How does a protein grip a surface that mixes oily side chains, exposed backbone and charged groups? That is the problem posed by this site on a bacterial PTS EIIB type-2 domain-containing protein. Covering nonpolar atoms is favorable, but any polar group buried along with them needs a partner to replace the water it loses. The binder here is a nanobody (VHH), whose three variable loops, CDR1 to CDR3, sit on a conserved framework.

Target sequence: MKRIYVACGSGVATSQTVASKIGSMCEDEGLDVAVEAVDIKSLESIIDQCDIYVSIVSSGANNWNVPTISGIPFLTGVGMDEEFAKLKELLKS

Starting nanobody: EVQLLESGGGEVQPGGSLRLSCAASGFTISDYIMSWYRQAPGKQREWVSVIISDGLTLYAESVKGRFTISRDNAKNTLYLQMSSLRAEDTAVYYCTSFPPGFTRRSPGKHYWGQGTLVTVKP

Predicted complex (target, then binder):
Amino acid sequence: MKRIYVACGSGVATSQTVASKIGSMCEDEGLDVAVEAVDIKSLESIIDQCDIYVSIVSSGANNWNVPTISGIPFLTGVGMDEEFAKLKELLKS
Amino acid sequence: EVQLLESGGGEVQPGGSLRLSCAASGFTISDYIMSWYRQAPGKQREWVSVIISDGLTLYAESVKGRFTISRDNAKNTLYLQMSSLRAEDTAVYYCTSFPPGFTRRSPGKHYWGQGTLVTVKP
């Protein structure tokens, strides 16, 4: 089971919205993942515990050693299928 | 039946200000995720800002502190107040709407305006 963290520099409520959306899309395709909204302030201490990071708004940190995709498409709906395809490709590795 | 009509674009000098408007019809904007995107000639479409149904706003780093997204629910209109404009802000600006809670099986429809051109003279 792969673990996905979602964080937003502006707060956790947006992260929860995006995490719920990604989780629903993964469930619809039968993907075995755990998607969790996390506090951006906690990210440095816990980032090594996830397999994929979803970034909504940068907090200034951009060099995590974790594959990363943008959360904005899942919030706005624009480019969502393309970004989800990136996520699925990352889940294969 | 659903329409998004942008206005307010034009030419402006560097450091100038413009306010873009997006008049919505066929739905209530306060129930939707409303966004601004822009596309410069020869570049990919770029996210600028979003306002979600509870009023939370987010900005791309490149515009944070210079642009303000807002809405007037009584007029069913989305705004983008742009200040400290730079040559790199030159683009066609699009307003978009998206229902919250969409899924891939029931994605909801993206609605796009026609765009309004903003030109910041070099």

All structures and binding effects below are computed, and none is a laboratory result. Residues are numbered sequentially along each chain, without an antibody numbering scheme, and belong to the nanobody unless marked as the target's. Each mutant is made from, and compared with, the best design so far.

## Mutant 1

What happens with Leu58→Val in CDR2 and His110→Gly in CDR3?

Prediction: Modelled binding is about the same, so the starting design stays. The shorter valine still rests against target Val57. Glycine gives up the histidine's contact with target Val78, while Leu56 gains one with target Thr14, which may offset the loss.

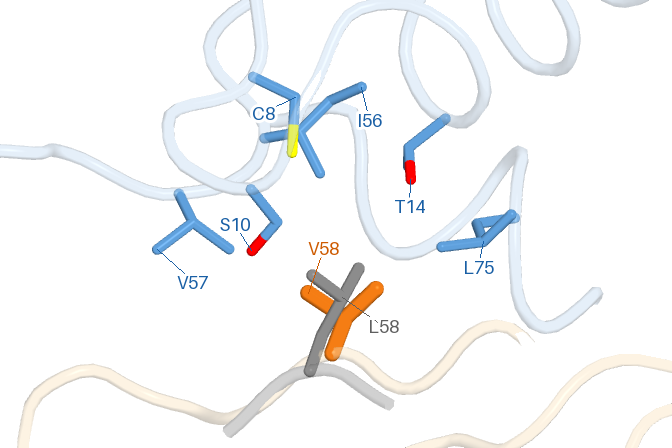
Leu58→Val, with the old side chain in gray, the new one in orange, and target residues including Cys8 and Val57 in blue. The close-ups each come from a single predicted structure, whose polar contacts are dashed; only those that persist from model to model count as bonds in the text.

## Mutant 2

How does the nanobody fare with Ser35→Asn in CDR1 and Pro100→Arg in CDR3?

Prediction: It is far less likely to bind, by the model, and neither substitution is kept. Ser35 only grazes target Thr76, and Pro100 has no lasting partner. The mutant cannot be placed reliably on the target. Either larger side chain might crowd the interface, but their effects cannot be separated.

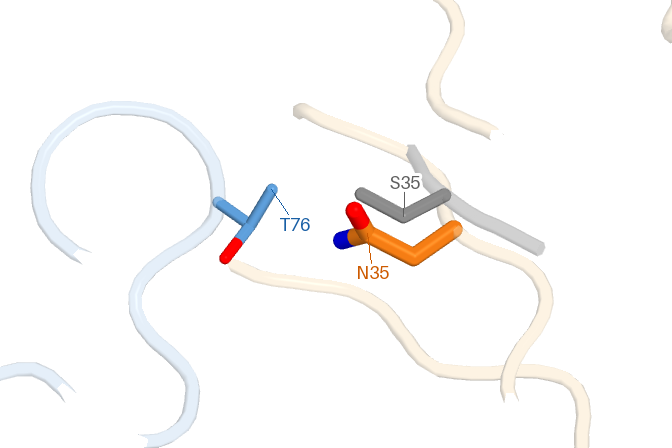
Ser35→Asn beside target Thr76.

## Mutant 3

What follows from Leu56→Thr in CDR2 together with Gly101→Asp in CDR3?

Prediction: Predicted binding is stronger, and this becomes the best design so far. The local contacts do not explain why: threonine brushes target Thr14 as leucine does, and aspartate loses glycine's faint contact with target Lys21. Elsewhere, Ser35 settles against target Thr76 and Phe98 reaches target Met80, so the benefit may be indirect.

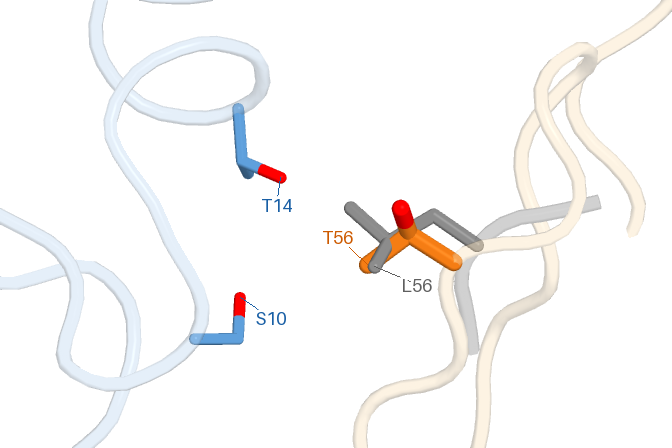
Leu56→Thr near target Ser10 and Thr14.

## Mutant 4

What is the effect of Thr96→Trp and Phe98→Gln, both in CDR3?

Prediction: The mutant underperforms badly in silico and is dropped. Beforehand, Thr96 lies against target Val78, and the Phe98 ring covers target Thr76, Gly77 and Met80. Afterward, no dependable binding arrangement emerges. Tryptophan may be too large for the threonine's space, though losing the ring could also contribute.

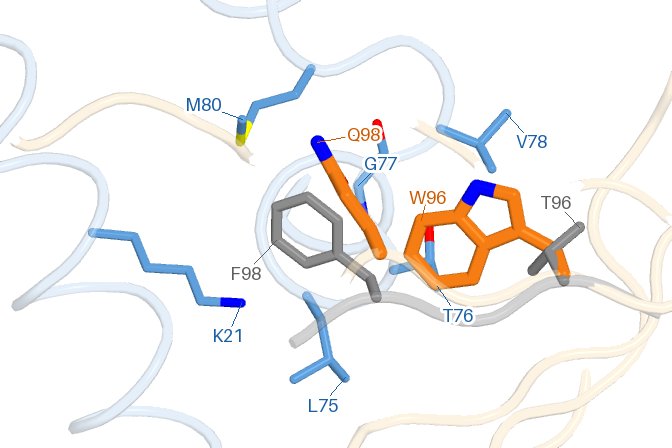
Thr96→Trp and Phe98→Gln laid onto the earlier pose, with target Thr76, Gly77, Val78 and Met80.

## Mutant 5

How do Ile33→Leu in CDR1 and Asp54→Ser in CDR2 affect the design?

Prediction: Computed binding is weaker, so both are left behind. Leucine keeps isoleucine's contact with target Leu75 and adds target Thr76, while serine loses aspartate's slight touch on target Ala13. Phe102 gains target Met80, but Ser35 leaves target Thr76 and Arg104 loses its salt bridge to target Asp28. These losses may outweigh the added packing.

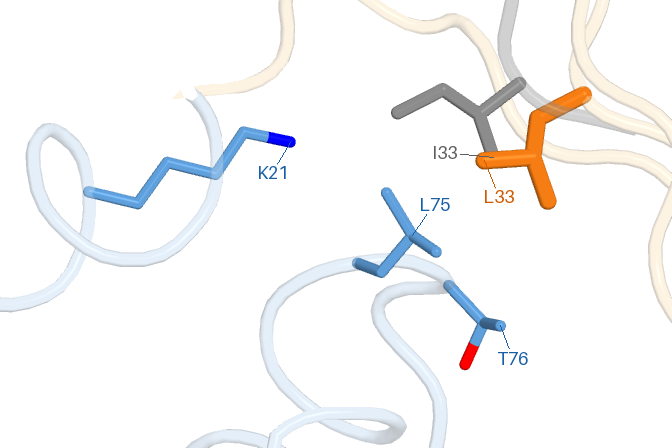
Ile33→Leu with target Lys21, Leu75 and Thr76.

## Mutant 6

What if Thr96→Trp is paired with Arg104→Lys, also in CDR3?

Prediction: The model makes binding far less likely, and the pair is discarded. The original residues meet target Val78 and Asp28, respectively, whereas the mutant has no trustworthy pose. Lysine preserves the charge, though not arginine's broad hydrogen-bonding group. A second steep drop with Trp96 casts suspicion on its bulk.

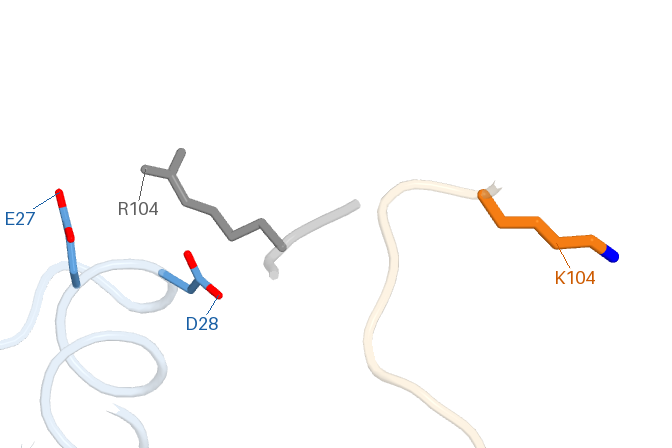
Arg104→Lys superimposed on the earlier pose, near target Glu27 and Asp28.

## Mutant 7

Where do Leu58→Thr in CDR2 and Phe102→Ile in CDR3 leave the design?

Prediction: It performs about equally in silico, and the best design so far stands. Threonine retains leucine's contact with target Val57 and adds a hydrogen bond to target Ser10. Isoleucine only skims target Lys21, against which phenylalanine rests. With several neighboring contacts also shifting, gains and losses may cancel.

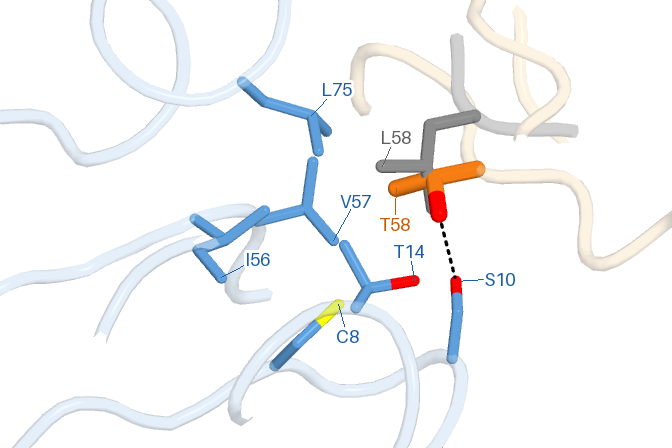
Leu58→Thr among target residues including Cys8, Ser10 and Val57.

## Mutant 8

What does the model make of Ser35→Tyr in CDR1 with Phe102→Asp in CDR3?

Prediction: Predicted binding is far weaker, and neither is retained. Ser35 sits against target Thr76 and Phe102 against target Lys21, but their replacements cannot be located with confidence. Tyrosine may overfill the serine's space. Aspartate could in principle pair with a lysine, yet it lacks the ring's nonpolar surface.

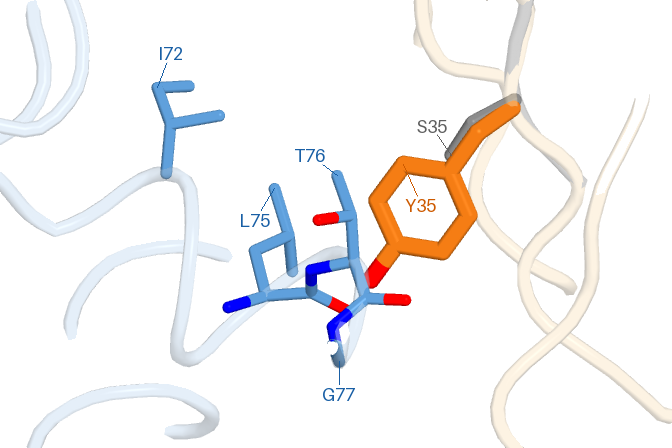
Ser35→Tyr laid onto the earlier pose, with target Ile72, Leu75, Thr76 and Gly77.

## Mutant 9

How does a mutant with Val50→Lys in CDR2 and Arg104→Pro in CDR3 compare?

Prediction: It underperforms by a wide margin in silico and is set aside. No reliable complex is available to show the cause. Lysine may bury a charge where valine meets target Thr76, while proline cannot form arginine's salt bridge to target Asp28 and also restricts the loop's backbone.

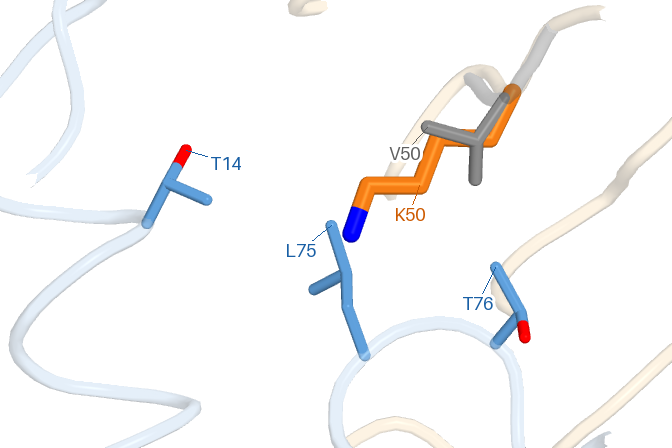
Val50→Lys overlaid on the earlier pose, with target Thr14, Leu75 and Thr76.

## Mutant 10

What comes of Ile52→Leu in CDR2 and Pro100→Ala in CDR3?

Prediction: Expected binding hardly changes, and neither is adopted. Leucine branches differently from isoleucine, and packing on target Leu75 gives way to glancing contacts with target Thr14 and Leu75. Position 100 has no steady partner either way. Arg105 gains a salt bridge to target Asp28, perhaps compensating for looser packing.

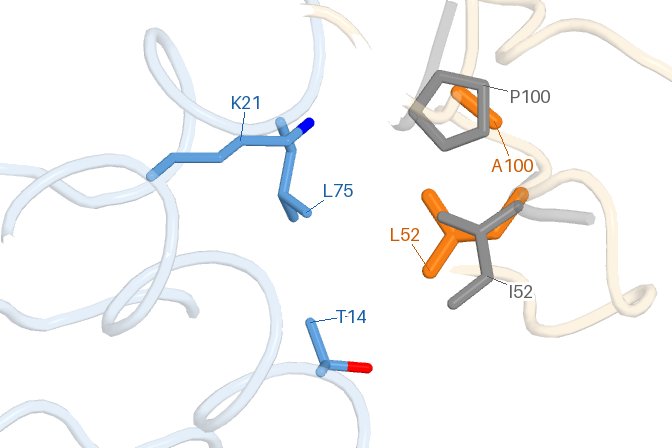
Ile52→Leu and Pro100→Ala with target Thr14, Lys21 and Leu75.

## Mutant 11

How does the design respond to Thr96→Leu and Phe102→Ile in CDR3?

Prediction: It is about as likely to bind, by the model, so nothing is carried forward. Position 96 loosens against target Val78, position 102 loosens against target Lys21, and Arg104 loses its bridge to target Asp28. The contacts do not explain the level result, though it suggests that this bridge is dispensable.

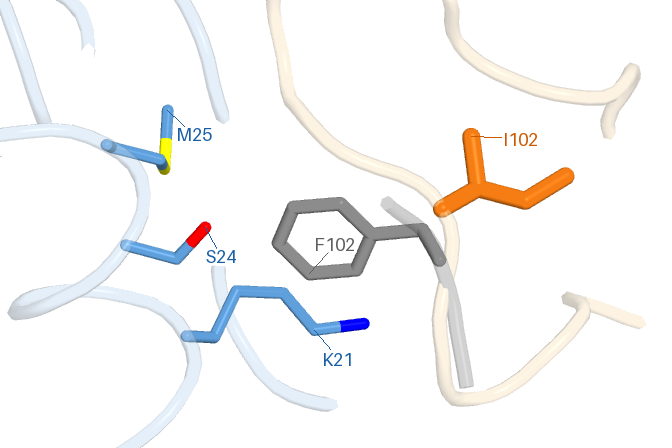
Phe102→Ile near target Lys21, Ser24 and Met25.

## Mutant 12

What results from Ile52→Arg in CDR2 with Arg104→Lys in CDR3?

Prediction: Weaker binding is predicted, and the pair is not kept. Arg52 preserves isoleucine's packing on target Leu75 and adds a hydrogen bond to its backbone. However, Lys104 lets go of target Asp28, and Ile33, Ser35 and Tyr37 lose packing on target Leu75 or Thr76. The new bond apparently cannot repay this wider loosening.

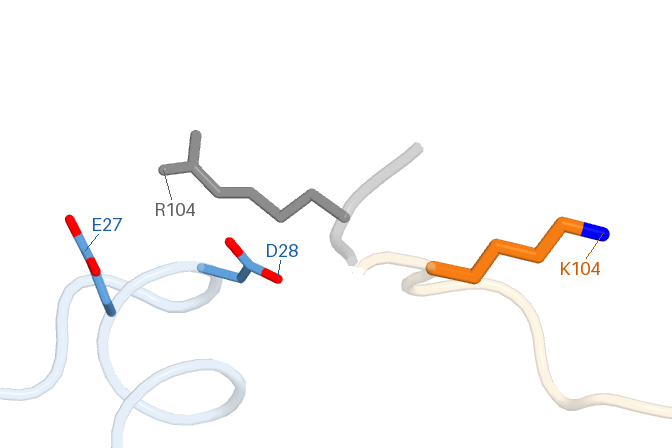
Arg104→Lys beside target Glu27 and Asp28.

## Mutant 13

What happens when Ser35→Tyr in CDR1 accompanies Val50→Ile in CDR2?

Prediction: Binding becomes far less likely, by the model, and both are dropped. Serine and valine each lie against target Thr76, and enlarging them together leaves the pose uncertain. Crowding is a plausible cause. Tyr35 also appears in mutant 8, so isoleucine cannot be blamed on this evidence.

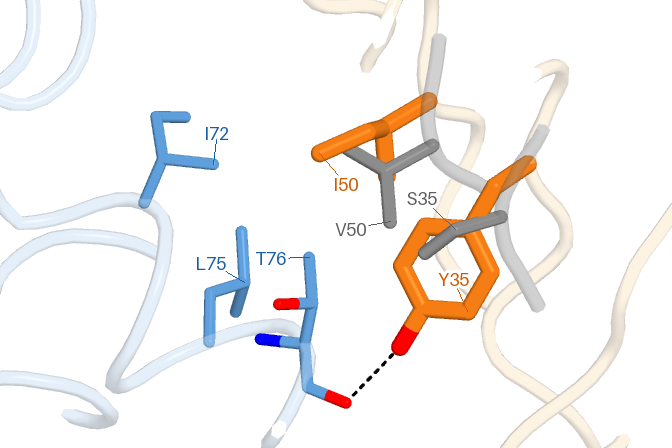
Ser35→Tyr and Val50→Ile with target Ile72, Leu75 and Thr76.

## Mutant 14

How do Val50→His in CDR2 and Phe102→Tyr in CDR3 fare together?

Prediction: They greatly underperform in silico, leaving the best design so far in place. The original residues touch target Thr76 and Lys21, respectively, but the mutant finds no convincing placement. Tyrosine adds only a hydroxyl, whereas histidine puts a polar ring in place of compact valine and seems the likelier misfit.

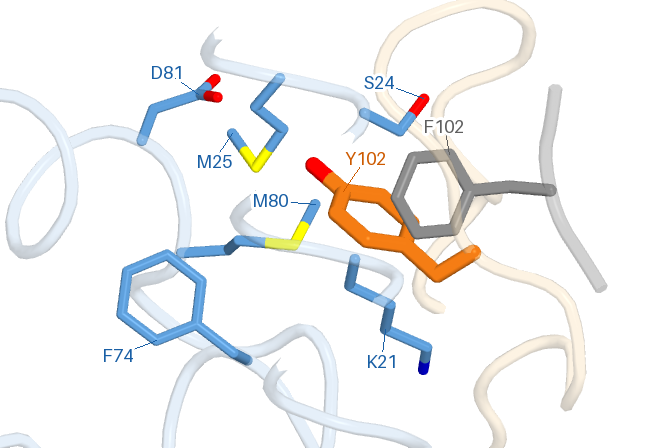
Phe102→Tyr laid onto the earlier pose, with target residues including Lys21, Met25 and Met80.

## Mutant 15

What is the outcome of Val50→Asn in CDR2 and Pro100→Asn in CDR3?

Prediction: Computed binding holds roughly level, and neither is taken up. Asn50 trades valine's packing on target Thr76 for light contacts with target Ile72, Leu75 and Thr76. Asn100 brushes target Thr17 and Lys21, where proline has no steady contact. Asparagine is close to valine in volume, suggesting that size matters more than polarity at position 50.

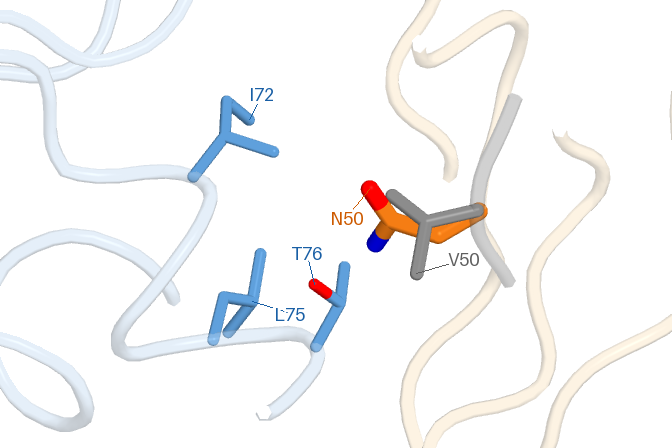
Val50→Asn facing target Ile72, Leu75 and Thr76.

## Mutant 16

What do Ser35→Gly in CDR1 and Phe98→Gln in CDR3 do?

Prediction: The mutant roughly ties in silico and is not carried forward. Glycine loses serine's contact with target Thr76, and glutamine keeps only a trace of the ring's coverage, also at target Thr76. The pose shifts, bringing Phe102 onto target Leu75, Thr76 and Gly77. One aromatic ring may be standing in for another.

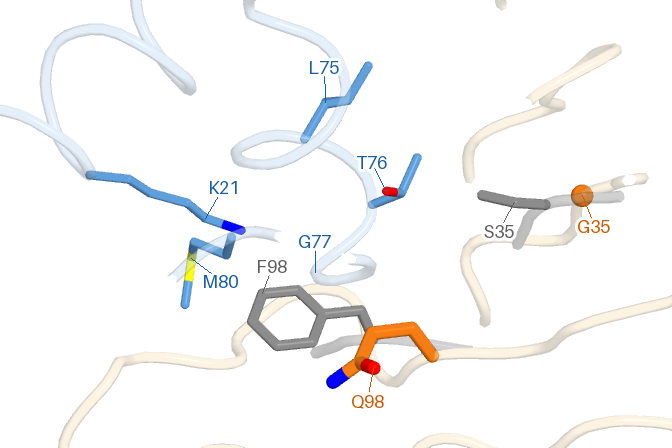
Ser35→Gly and Phe98→Gln with target Leu75, Thr76, Gly77 and Met80.

## Mutant 17

How does the CDR3 pair Thr96→Val and Phe102→Tyr compare?

Prediction: Predicted binding is essentially unchanged, as is the best design so far. Valine, similar in shape to threonine, touches target Val78 more lightly, and tyrosine likewise eases off target Lys21. Since Tyr102 is tolerated here, His50 becomes the more probable cause of the drop in mutant 14.

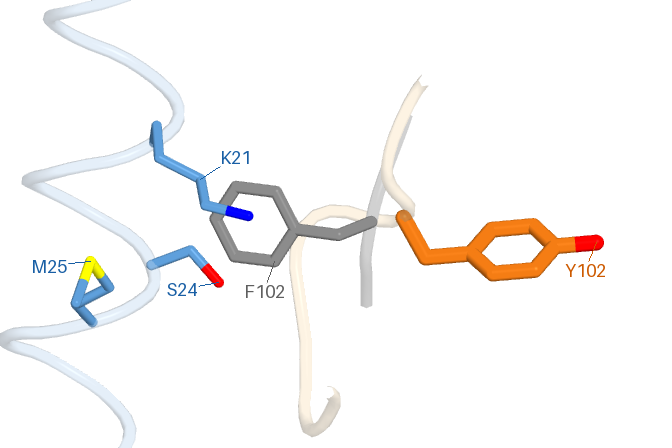
Phe102→Tyr beside target Lys21, Ser24 and Met25.

## Mutant 18

What follows from Pro107→Gly and His110→Asn, both in CDR3?

Prediction: This mutant outperforms in silico and becomes the best design so far. His110 hydrogen-bonds to the backbone of target Gly77 and lies against target Gly77 and Val78. The smaller Asn110 bonds instead to the backbone of target Thr76, still touching target Gly77. Arg105 takes over the bridge to target Asp28 from Arg104. Neither residue at 107 holds the target, but glycine may let the loop relax, so either substitution could be responsible.

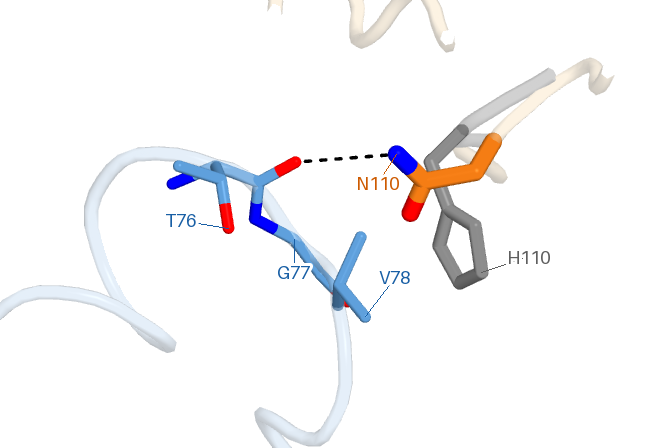
His110→Asn alongside target Thr76, Gly77 and Val78.

## Mutant 19

What is the effect of Ser53→Thr in CDR2 with Phe102→Trp in CDR3?

Prediction: The nanobody is more likely to bind, by the model, and both substitutions are kept. Position 53 has no steady target contact before or after. Phe102 makes a backbone hydrogen bond to target Lys21, whereas Trp102 lies against target Met25 and Met80. Flexible methionines mold well to a broad indole ring, which plausibly explains the gain, although tryptophan is not tested alone.

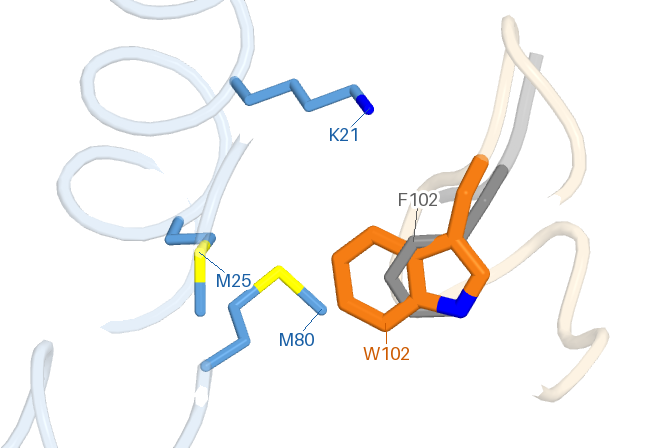
Phe102→Trp with target Lys21, Met25 and Met80.

## What this target wants

The best design overall is mutant 19, with far stronger predicted binding than the start and a confidently modelled interface. It carries Ser53→Thr, Leu56→Thr, Gly101→Asp, Phe102→Trp, Pro107→Gly and His110→Asn.

Final nanobody: EVQLLESGGGEVQPGGSLRLSCAASGFTISDYIMSWYRQAPGKQREWVSVIITDGTTLYAESVKGRFTISRDNAKNTLYLQMSSLRAEDTAVYYCTSFPPDWTRRSGGKNYWGQGTLVTVKP

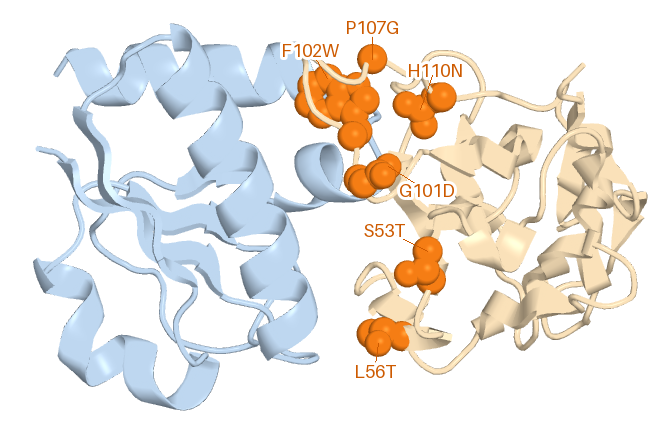
The final complex, with the target in pale blue, the nanobody in pale orange, and side chains that differ from the start as orange spheres.

The predictions favor a close, largely nonpolar fit around the target's stretch from Leu75 to Met80. In the framework, Tyr37 hydrogen-bonds to target Thr76, Trp112 covers target Val78, and Trp47 extends the fit to target Val57 and Ile72, though none of these aromatics is varied here. CDR2 supplies aliphatic side chains, with Val50 on target Thr76, Ile52 on target Leu75, and Leu58 on target Cys8 and Val57.

In CDR3, the favored design places the Phe98 ring over target Thr76, Gly77 and Met80, a large aromatic at 102 against the target's methionines, and a small amide at 110 beside exposed target backbone. Positive charges complement the target's acidic residues, with Arg104 pairing with target Glu29 and Arg105 with target Asp28.

The predictions mainly disfavor bulk near target Thr76 and Val78. Mutants with tyrosine at 35, lysine or histidine at 50, or tryptophan at 96 all fall far behind, while glycine at 35, asparagine at 50, and valine or leucine at 96 are tolerated. Because the substitutions come in pairs, these assignments are inferences, but they point toward compact side chains at 35, 50 and 96, with the larger ring placed at 102.